Reading a nanobody interface with translation initiation factor IF-1

The target is translation initiation factor IF-1 from Candidatus Carsonella: MKNNNTFEMEGIVINTMPNATFKIKLENGILINAFISGKIRKNFIKIMIGDKVKILMSDYDLTKGKIIHRI

The binder starts as this nanobody, numbered sequentially along its chain: QLQLVESGGGLVQPGGSLRLSCEASGFTVSSSLMAWYRQAPGKQRELVAFIGRGGSIKYADSVKGRFTISRDNAKNTVYLQMNSLRPEDTAIYYCAKGSRISSRLAFAYWGKGTPVTVSS

Predicted starting complex, target first:
């Protein structure tokens, strides 16, 4: 996937799920499932309900995303 | 020059149906992330439906099961089929094109809107 086919959005973590996966309410009101990036895990950043996060998403699959930053 | 023209709005009874159209020019809808938003009087504009370049679709919870977004690439047009309409669906409906600005999704291109009134 080319980088020009992805975009970033902000969202709020509303629920946690197994395997470091989270339900996110995006800034546009849509719910998605997102997983943490390896860099988030390596830097010992814990993602919790209520956190504001930056999500990387693909123009081609709007159902999921990757948490790349805790804001 | 990018342009979006919505049509198909009107007055309809509760339980009725309408099909909105959004004809695009200056860009290709199949190459773009497209959305329908609505704004009721006195309320903030809210996302209704969202369609990605590969055909992936998301809906607001309030319209799931009642509304269907689709596109016709040959006509460069996006549709919103609205069924089982309720008075709370009354709003001006807008078509919007997504763009990346500084890696973020932004909606900088909007139509003029098409009003929908659902009244008993």
């Amino acid at each position: 996937m080319k980088n020009n086919n992805t975009f970033e959005m902000e969202g709020i973590v509303i629920n946690t799920m197994p395997n470091a996966t989270f339900k996110i309410k995006l800034e546009n009101g849509i719910l998605i499932n997102a997983f943490i990036s390896g860099k988030i895990r390596k830097n010992f950043i814990k993602i919790m309900i209520g956190d504001k996060v930056k999500i990387l998403m693909s123009d081609y699959d709007l159902t999921k995303g990757k948490i790349i930053h805790r804001i | 020059q990018l342009q979006l023209v919505e049509s198909g709005g009107g007055l309809v009874q509760p339980g009725g149906s309408l099909r909105l159209s959004c004809e695009a020019s200056g860009f290709t809808v199949s190459s773009s992330l497209m959305a329908w938003y609505r704004q009721a009087p006195g309320k903030q504009r809210e996302l209704v439906a969202f369609i990605g370049r590969g055909g992936s679709i998301k809906y607001a919870d309030s319209v799931k099961g009642r509304f269907t977004i689709s596109r016709d690439n040959a006509k460069n047009t996006v549709y919103l089929q609205m069924n089982s309409l309720r008075p709370e669906d009354t709003a001006i409906y807008y078509c919007a094109k997504g763009s990346r600005i500084s890696s973020r999704l932004a909606f900088a291109y909007w139509g003029k809107g098409t009003p929908v009134t659902v009244s008993s």

All structures and binding effects described here are computed predictions, not measurements.

What happens with S103N, in the binder's CDR3 loop, where Ser103 rests against the target's Glu8 and shares a backbone hydrogen bond with it? The design ranks about the same, and the starting sequence is retained. Asn103 keeps both interactions, probably because a bond between backbones depends little on the side chain.

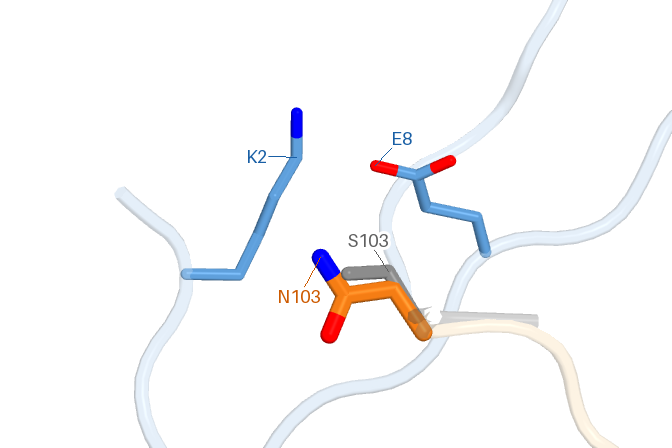
S103N is shown with target Lys2 and Glu8, with the old side chain in gray, the new one in orange and target residues in blue. Each close-up shows one of several predicted models, with close polar atoms joined by dashes; the description keeps to bonds found in a majority of the models.

In CDR2, the binder's Phe50 lies against the target's Leu62, so how does F50T fare? It ranks far lower and is dropped. The nanobody can no longer be placed reliably on the target, which suggests that a small, polar threonine is a poor partner for the hydrophobic leucine.

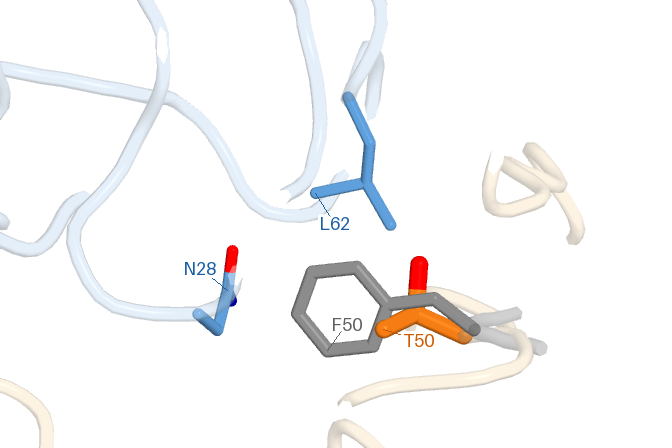
F50T is shown with target Asn28 and Leu62.

What does G98R do at a CDR3 position where glycine makes no lasting contact with the target? The modelled interface improves, and this becomes the best design so far. Arg98 hydrogen-bonds to the backbone of target Asn4 and Thr6, lies against Phe7 and forms a salt bridge with Asp59. The binder's Gly54 and Ser56 also gain bonds to the backbone of target Tyr60, while its Arg100 gives up a bond to Thr6. Arginine seems to suit the site because its long stem can meet an aromatic ring while its charged tip reaches several oxygen atoms.

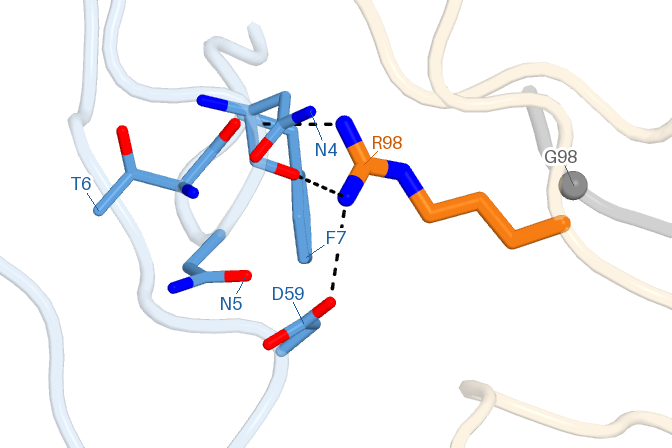
G98R is shown with target Asn4, Thr6, Phe7 and Asp59.

With the binder's Arg98 touching target Asn4, Thr6, Phe7 and Asp59, what follows from R98A? The design is predicted to bind worse, so arginine stays. Alanine finds no stable partner, and the bonds from binder Gly54 and Ser56 to target Tyr60 disappear. The earlier gain therefore seems to come from arginine's side chain, rather than simply from replacing a flexible glycine.

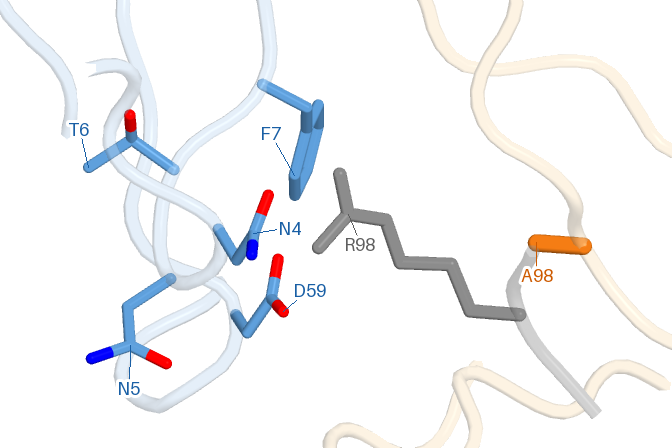
R98A is shown with target Asn4, Thr6, Phe7 and Asp59.

The binder's Ser56, in CDR2, hydrogen-bonds to the backbone of target Tyr60 and Leu62 and sits against Asp61 and Leu62. How does S56M compare? The modelled interface deteriorates, and serine is kept. Methionine touches target Asp61, Leu62 and Thr63 but makes neither hydrogen bond, and the nanobody shifts, losing the bond from its Gly54 to target Tyr60. A small hydroxyl group apparently fits this stretch of backbone better than a long nonpolar chain.

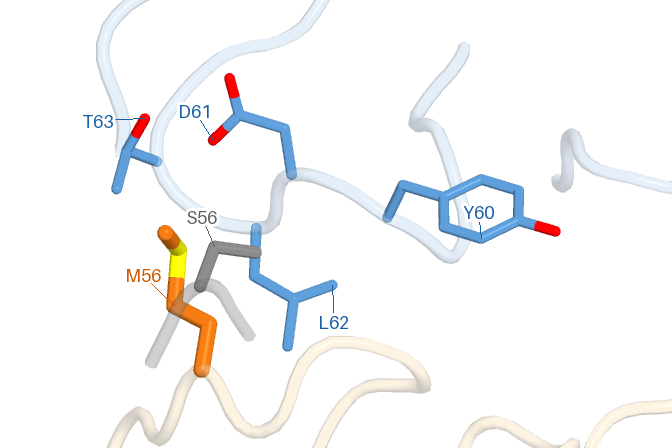
S56M is shown with target Tyr60, Asp61, Leu62 and Thr63.

Also in CDR2, Arg53 lies along the target's Asp59 and Tyr60, holding Asp59 through a salt bridge and a backbone hydrogen bond. What is the effect of R53K? It ranks lower and is set aside. Lysine preserves these contacts and even adds a bond to target Asn5, but binder Gly54 and Ser56 lose their bonds to target Tyr60, and binder Arg98 loses its bond to Asn4. The cost may lie in how the surrounding residues settle, so matching the charge does not appear to be enough.

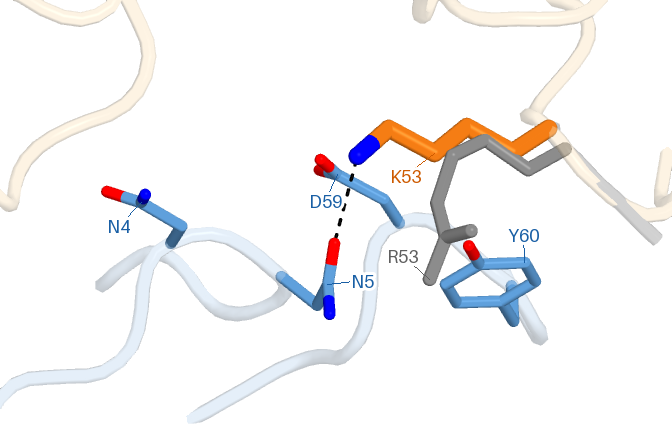
R53K is shown with target Asn4, Asn5, Asp59 and Tyr60.

What if F50V and R104K come together, when binder Phe50 contacts target Leu62, and Arg104 in CDR3 touches target Glu8 and pairs with Glu27? The ranking hardly moves, and neither mutation is carried forward. Val50 still reaches Leu62, whereas Lys104 only grazes target Phe7, Glu8 and Glu10. Valine is about the size of threonine, so the contrast with F50T suggests that position 50 needs hydrophobic character more than a ring, although valine is not tested alone.

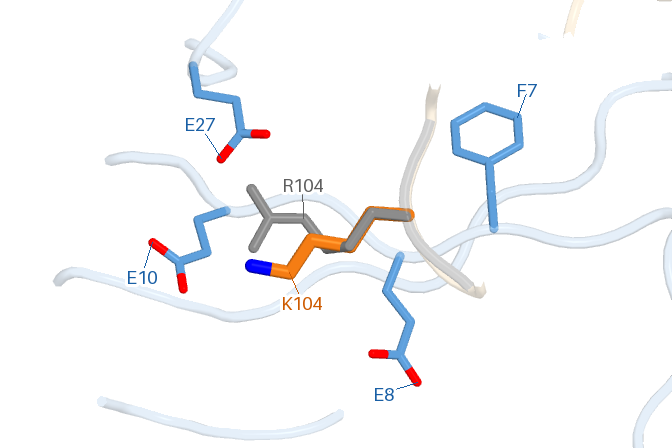
R104K is shown with target Phe7, Glu8, Glu10 and Glu27.

The binder's Tyr59, in CDR2, only brushes the target's Ile30. Where does Y59D leave the design? It ranks higher and becomes the best design so far, now carrying G98R and Y59D. The new aspartate is just as loosely in touch with Ile30, and binder Ser56 stops resting against target Leu62. The contacts do not explain this gain.

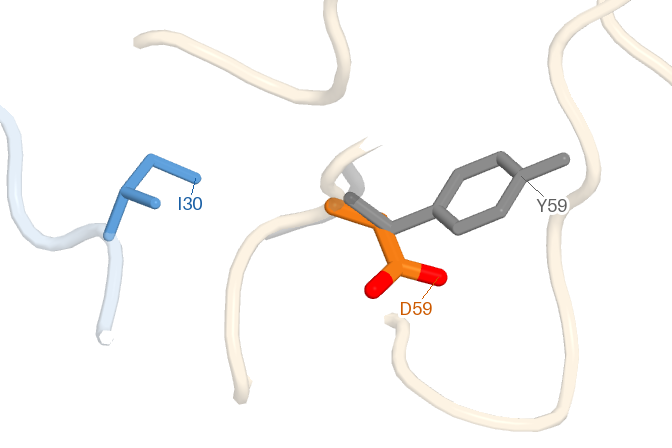
Y59D is shown with target Ile30.

How does the CDR2 pair G55F and K58L perform? Beforehand, Gly55 skims target Tyr60, while Lys58 lies against target Ile30, Leu62 and Thr63 and hydrogen-bonds to the backbone of Leu31. The pair is predicted to bind far worse and is discarded. Phe55 finds no lasting contact, and Leu58 keeps Ile30 and Leu62 but lacks the hydrogen bond. The salt bridge from binder Arg53 to target Asp59 also goes. Losing lysine's amino group is a plausible cause, but this step cannot separate the two mutations.

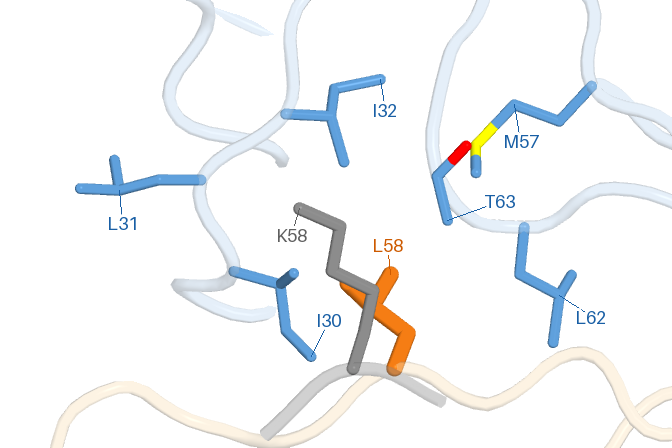
K58L is shown with target Ile30, Leu31, Leu62 and Thr63.

What about K58F alone, replacing the same lysine that spans target Ile30, Leu31, Leu62 and Thr63? The modelled interface deteriorates sharply, so Lys58 remains. Phenylalanine touches Ile30 and Leu31, but it offers no hydrogen bond and no longer reaches Leu62 or Thr63. Both replacements fit the idea that this site needs a flexible carbon chain with a hydrogen-bond donor at its end.

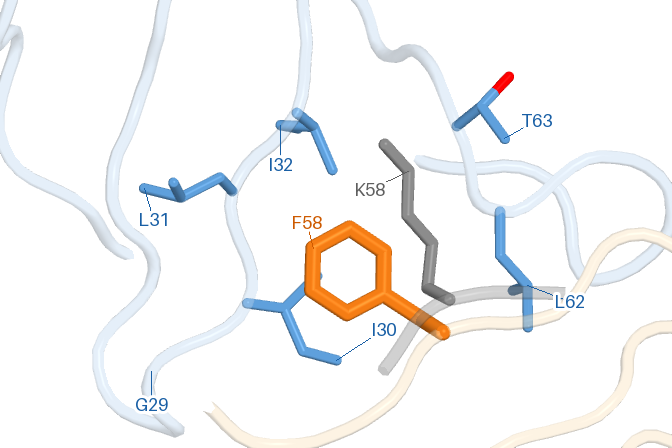
K58F is shown with target Ile30, Leu31, Leu62 and Thr63.

In CDR3, Ser103 now touches target Lys2 and bonds to the backbone of Glu8, while Arg104 rests on Glu8 and forms salt bridges with Glu10 and Glu27. What comes of S103H with R104K? Predicted binding is about the same, and the pair is not kept. His103 retains the backbone bond, and Lys104 makes only faint contact with target Phe7 and Glu8. The lost salt bridges seem to contribute little, perhaps because water competes well for these charges.

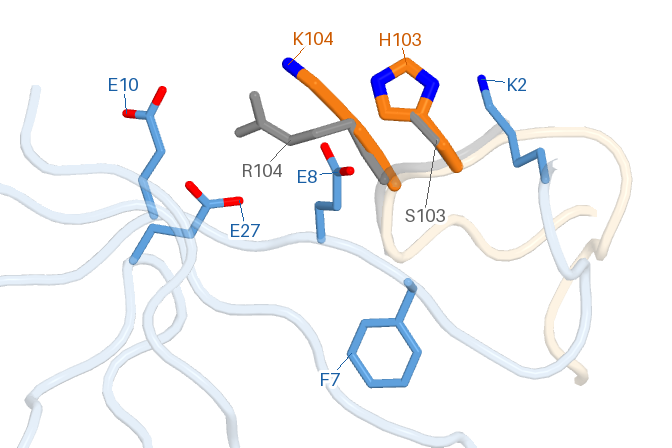
S103H and R104K are shown with target Lys2, Phe7, Glu8, Glu10 and Glu27.

How does R98K fare, given that binder Arg98 bonds to the backbone of target Asn4 and Thr6, touches Phe7 and pairs with Asp59? It ranks lower, and arginine again stays. Lysine keeps the Phe7 contact and the salt bridge but loses the bonds to the backbone. Binder Arg53 also loses its salt bridge, and Gly54 its bond to target Tyr60. Taken with glycine and alanine, this points to the value of arginine's broad guanidinium group, which can donate hydrogen bonds in several directions.

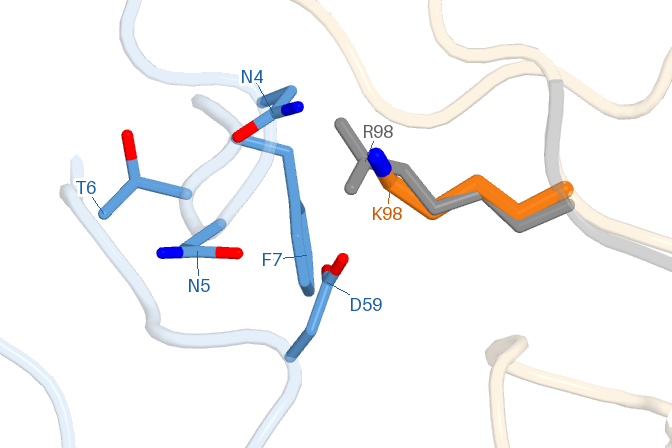
R98K is shown with target Asn4, Thr6, Phe7 and Asp59.

What do I51M and I57A do in CDR2, where Ile51 only grazes target Leu62 and Ile57 has no regular partner on the target? The design is predicted to bind better, and both join G98R and Y59D in the best design so far. Neither new side chain adds a contact, but the binder's framework residue Asp61 gains a backbone hydrogen bond with target Gly29. The mutations may adjust how this part of the nanobody sits, though neither can be credited alone.

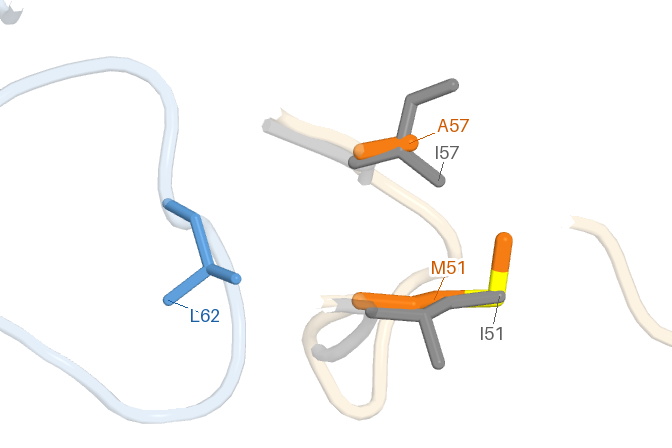
I51M and I57A are shown with target Leu62.

Gly52 in CDR2 lies just within reach of target Asp59, Tyr60 and Leu62, while Arg100 in CDR3 touches target Asn4, bonds to its backbone and pairs with target Asp59. What happens with G52R and R100H? The design ranks far lower, and both are dropped. Arg52 contacts Tyr60 and bonds to its backbone, and His100 hydrogen-bonds to target Asp59. However, the nanobody moves, pulling its Leu33 off target Phe7 and its framework Leu47 off Asn28 and Ile30. Bulk at position 52 may force this shift, but the histidine could also contribute.

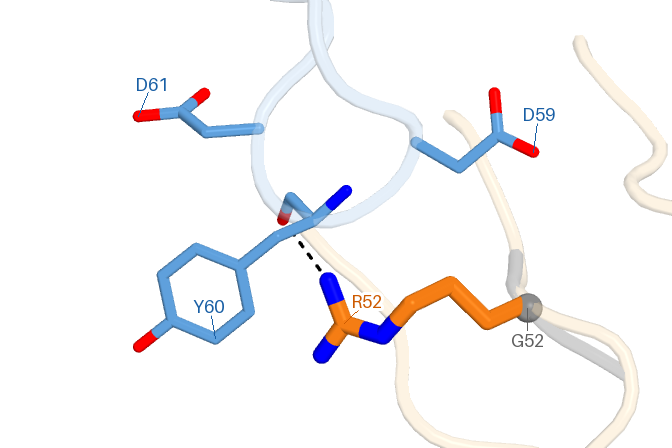
G52R is shown with target Asp59, Tyr60 and Asp61, with the old binder superimposed on the new pose.

What results from D59Y with S99D, when the binder's Asp59 brushes target Ile30 and its Ser99, in CDR3, makes no consistent contact? The ranking is essentially unchanged, so the binder keeps Asp59 and Ser99. Tyr59 stays at the edge of Ile30 and Asp99 finds no partner, while the bond from binder Asp61 to target Gly29 is lost. Undoing Y59D might have been expected to cost something. Either S99D compensates or the aspartate matters less in this setting, and the contacts do not say which.

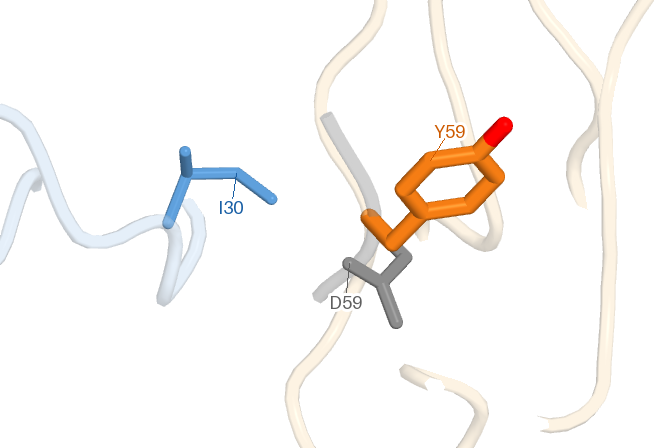
D59Y is shown with target Ile30.

Leu105 in CDR3 nestles against the target's Phe7 and Met9, so how does the design respond to L105P? The modelled interface deteriorates greatly, and leucine is retained. Proline makes no lasting contact, and binder Arg100 loses its salt bridge to target Asp59. The mutation probably both removes a hydrophobic contact and constrains the loop where it runs beside a target strand.

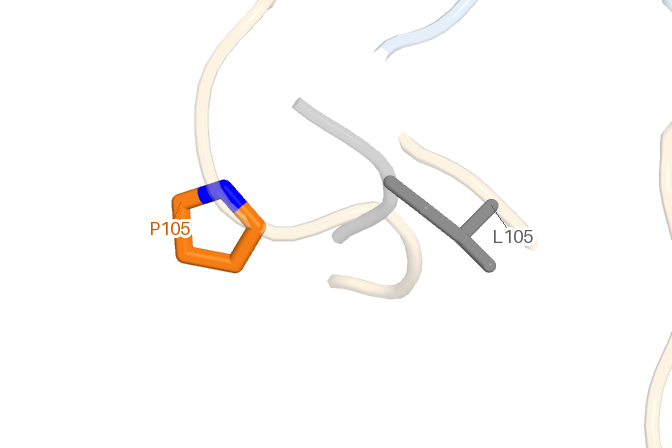
L105P is shown with the old binder superimposed on the new pose and no target residue near enough to draw.

What is the effect of R100N with R104N, when binder Arg100 engages target Asn4 and Asp59, and binder Arg104 pairs with Glu10? The design ranks about level, and the arginines are kept. Asn100 only skims its predecessor's partners, and Asn104 lightly touches target Phe7 and Glu8. These salt bridges appear dispensable, a reminder that a contact can be present in a model without carrying much weight.

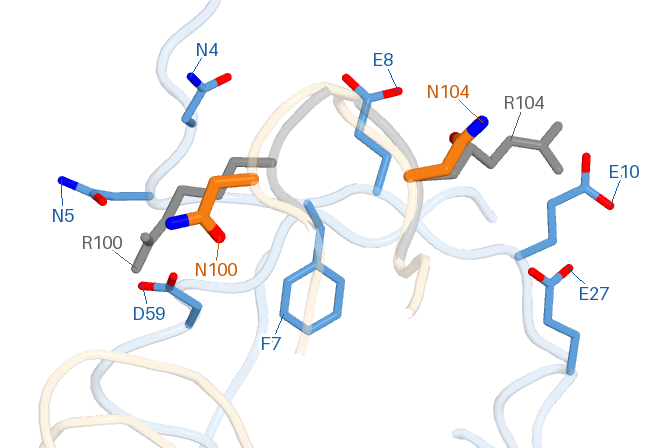
R100N and R104N are shown with target Asn4, Phe7, Glu8, Glu10 and Asp59.

In CDR1, Leu33 sits among the target's Phe7, Asp59 and Leu62. What does L33Y bring? The design is predicted to bind far worse, and the mutation is rejected. No dependable arrangement of the complex emerges, so there are no new contacts to inspect. Tyrosine may be too large and rigid for the space that leucine fills.

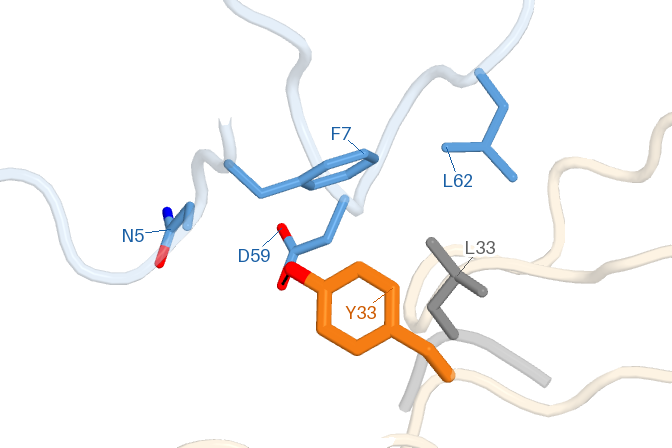
L33Y is shown with target Asn5, Phe7, Asp59 and Leu62.

The best design overall carries I51M, I57A, Y59D and G98R. It ranks far higher than the start, and its interface is predicted with moderate confidence.

Its sequence is: QLQLVESGGGLVQPGGSLRLSCEASGFTVSSSLMAWYRQAPGKQRELVAFMGRGGSAKDADSVKGRFTISRDNAKNTVYLQMNSLRPEDTAIYYCAKRSRISSRLAFAYWGKGTPVTVSS

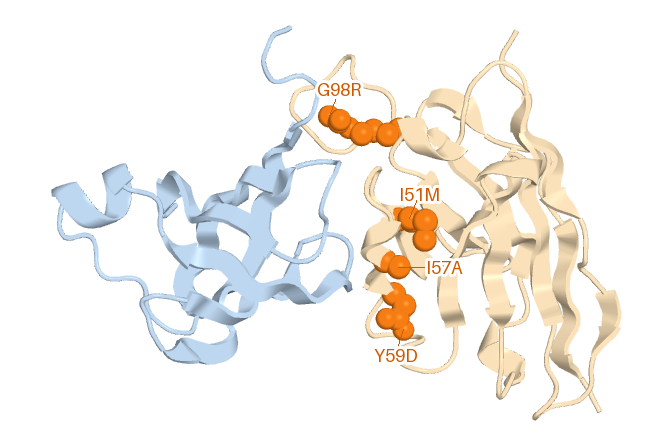
The whole final complex is shown with the target in pale blue, the binder in pale orange and the side chains that differ from the start as orange spheres.

For this target, the predictions favor a binder with arginine at position 98, reaching target Phe7, Asp59 and the backbone of Asn4 and Thr6, and arginine at 53, beside target Asp59 and Tyr60. Lysine falls short at both. They also favor side chains that can bond to the target's backbone elsewhere: a small serine at 56 for Leu62, and a long lysine at 58 for Leu31. The hydrophobic contacts come from binder Leu33 and Leu105 around target Phe7, and from a nonpolar residue at 50 against target Leu62.

Binder positions 100, 103 and 104 appear more tolerant, while Met51 with Ala57, and less certainly Asp59, are favored despite little direct contact. The changes to avoid, according to the predictions, are a small polar residue at 50, a bulky ring at 33, proline at 105, nonpolar replacements at 56 or 58, and possibly large side chains in place of Gly52 or Gly55.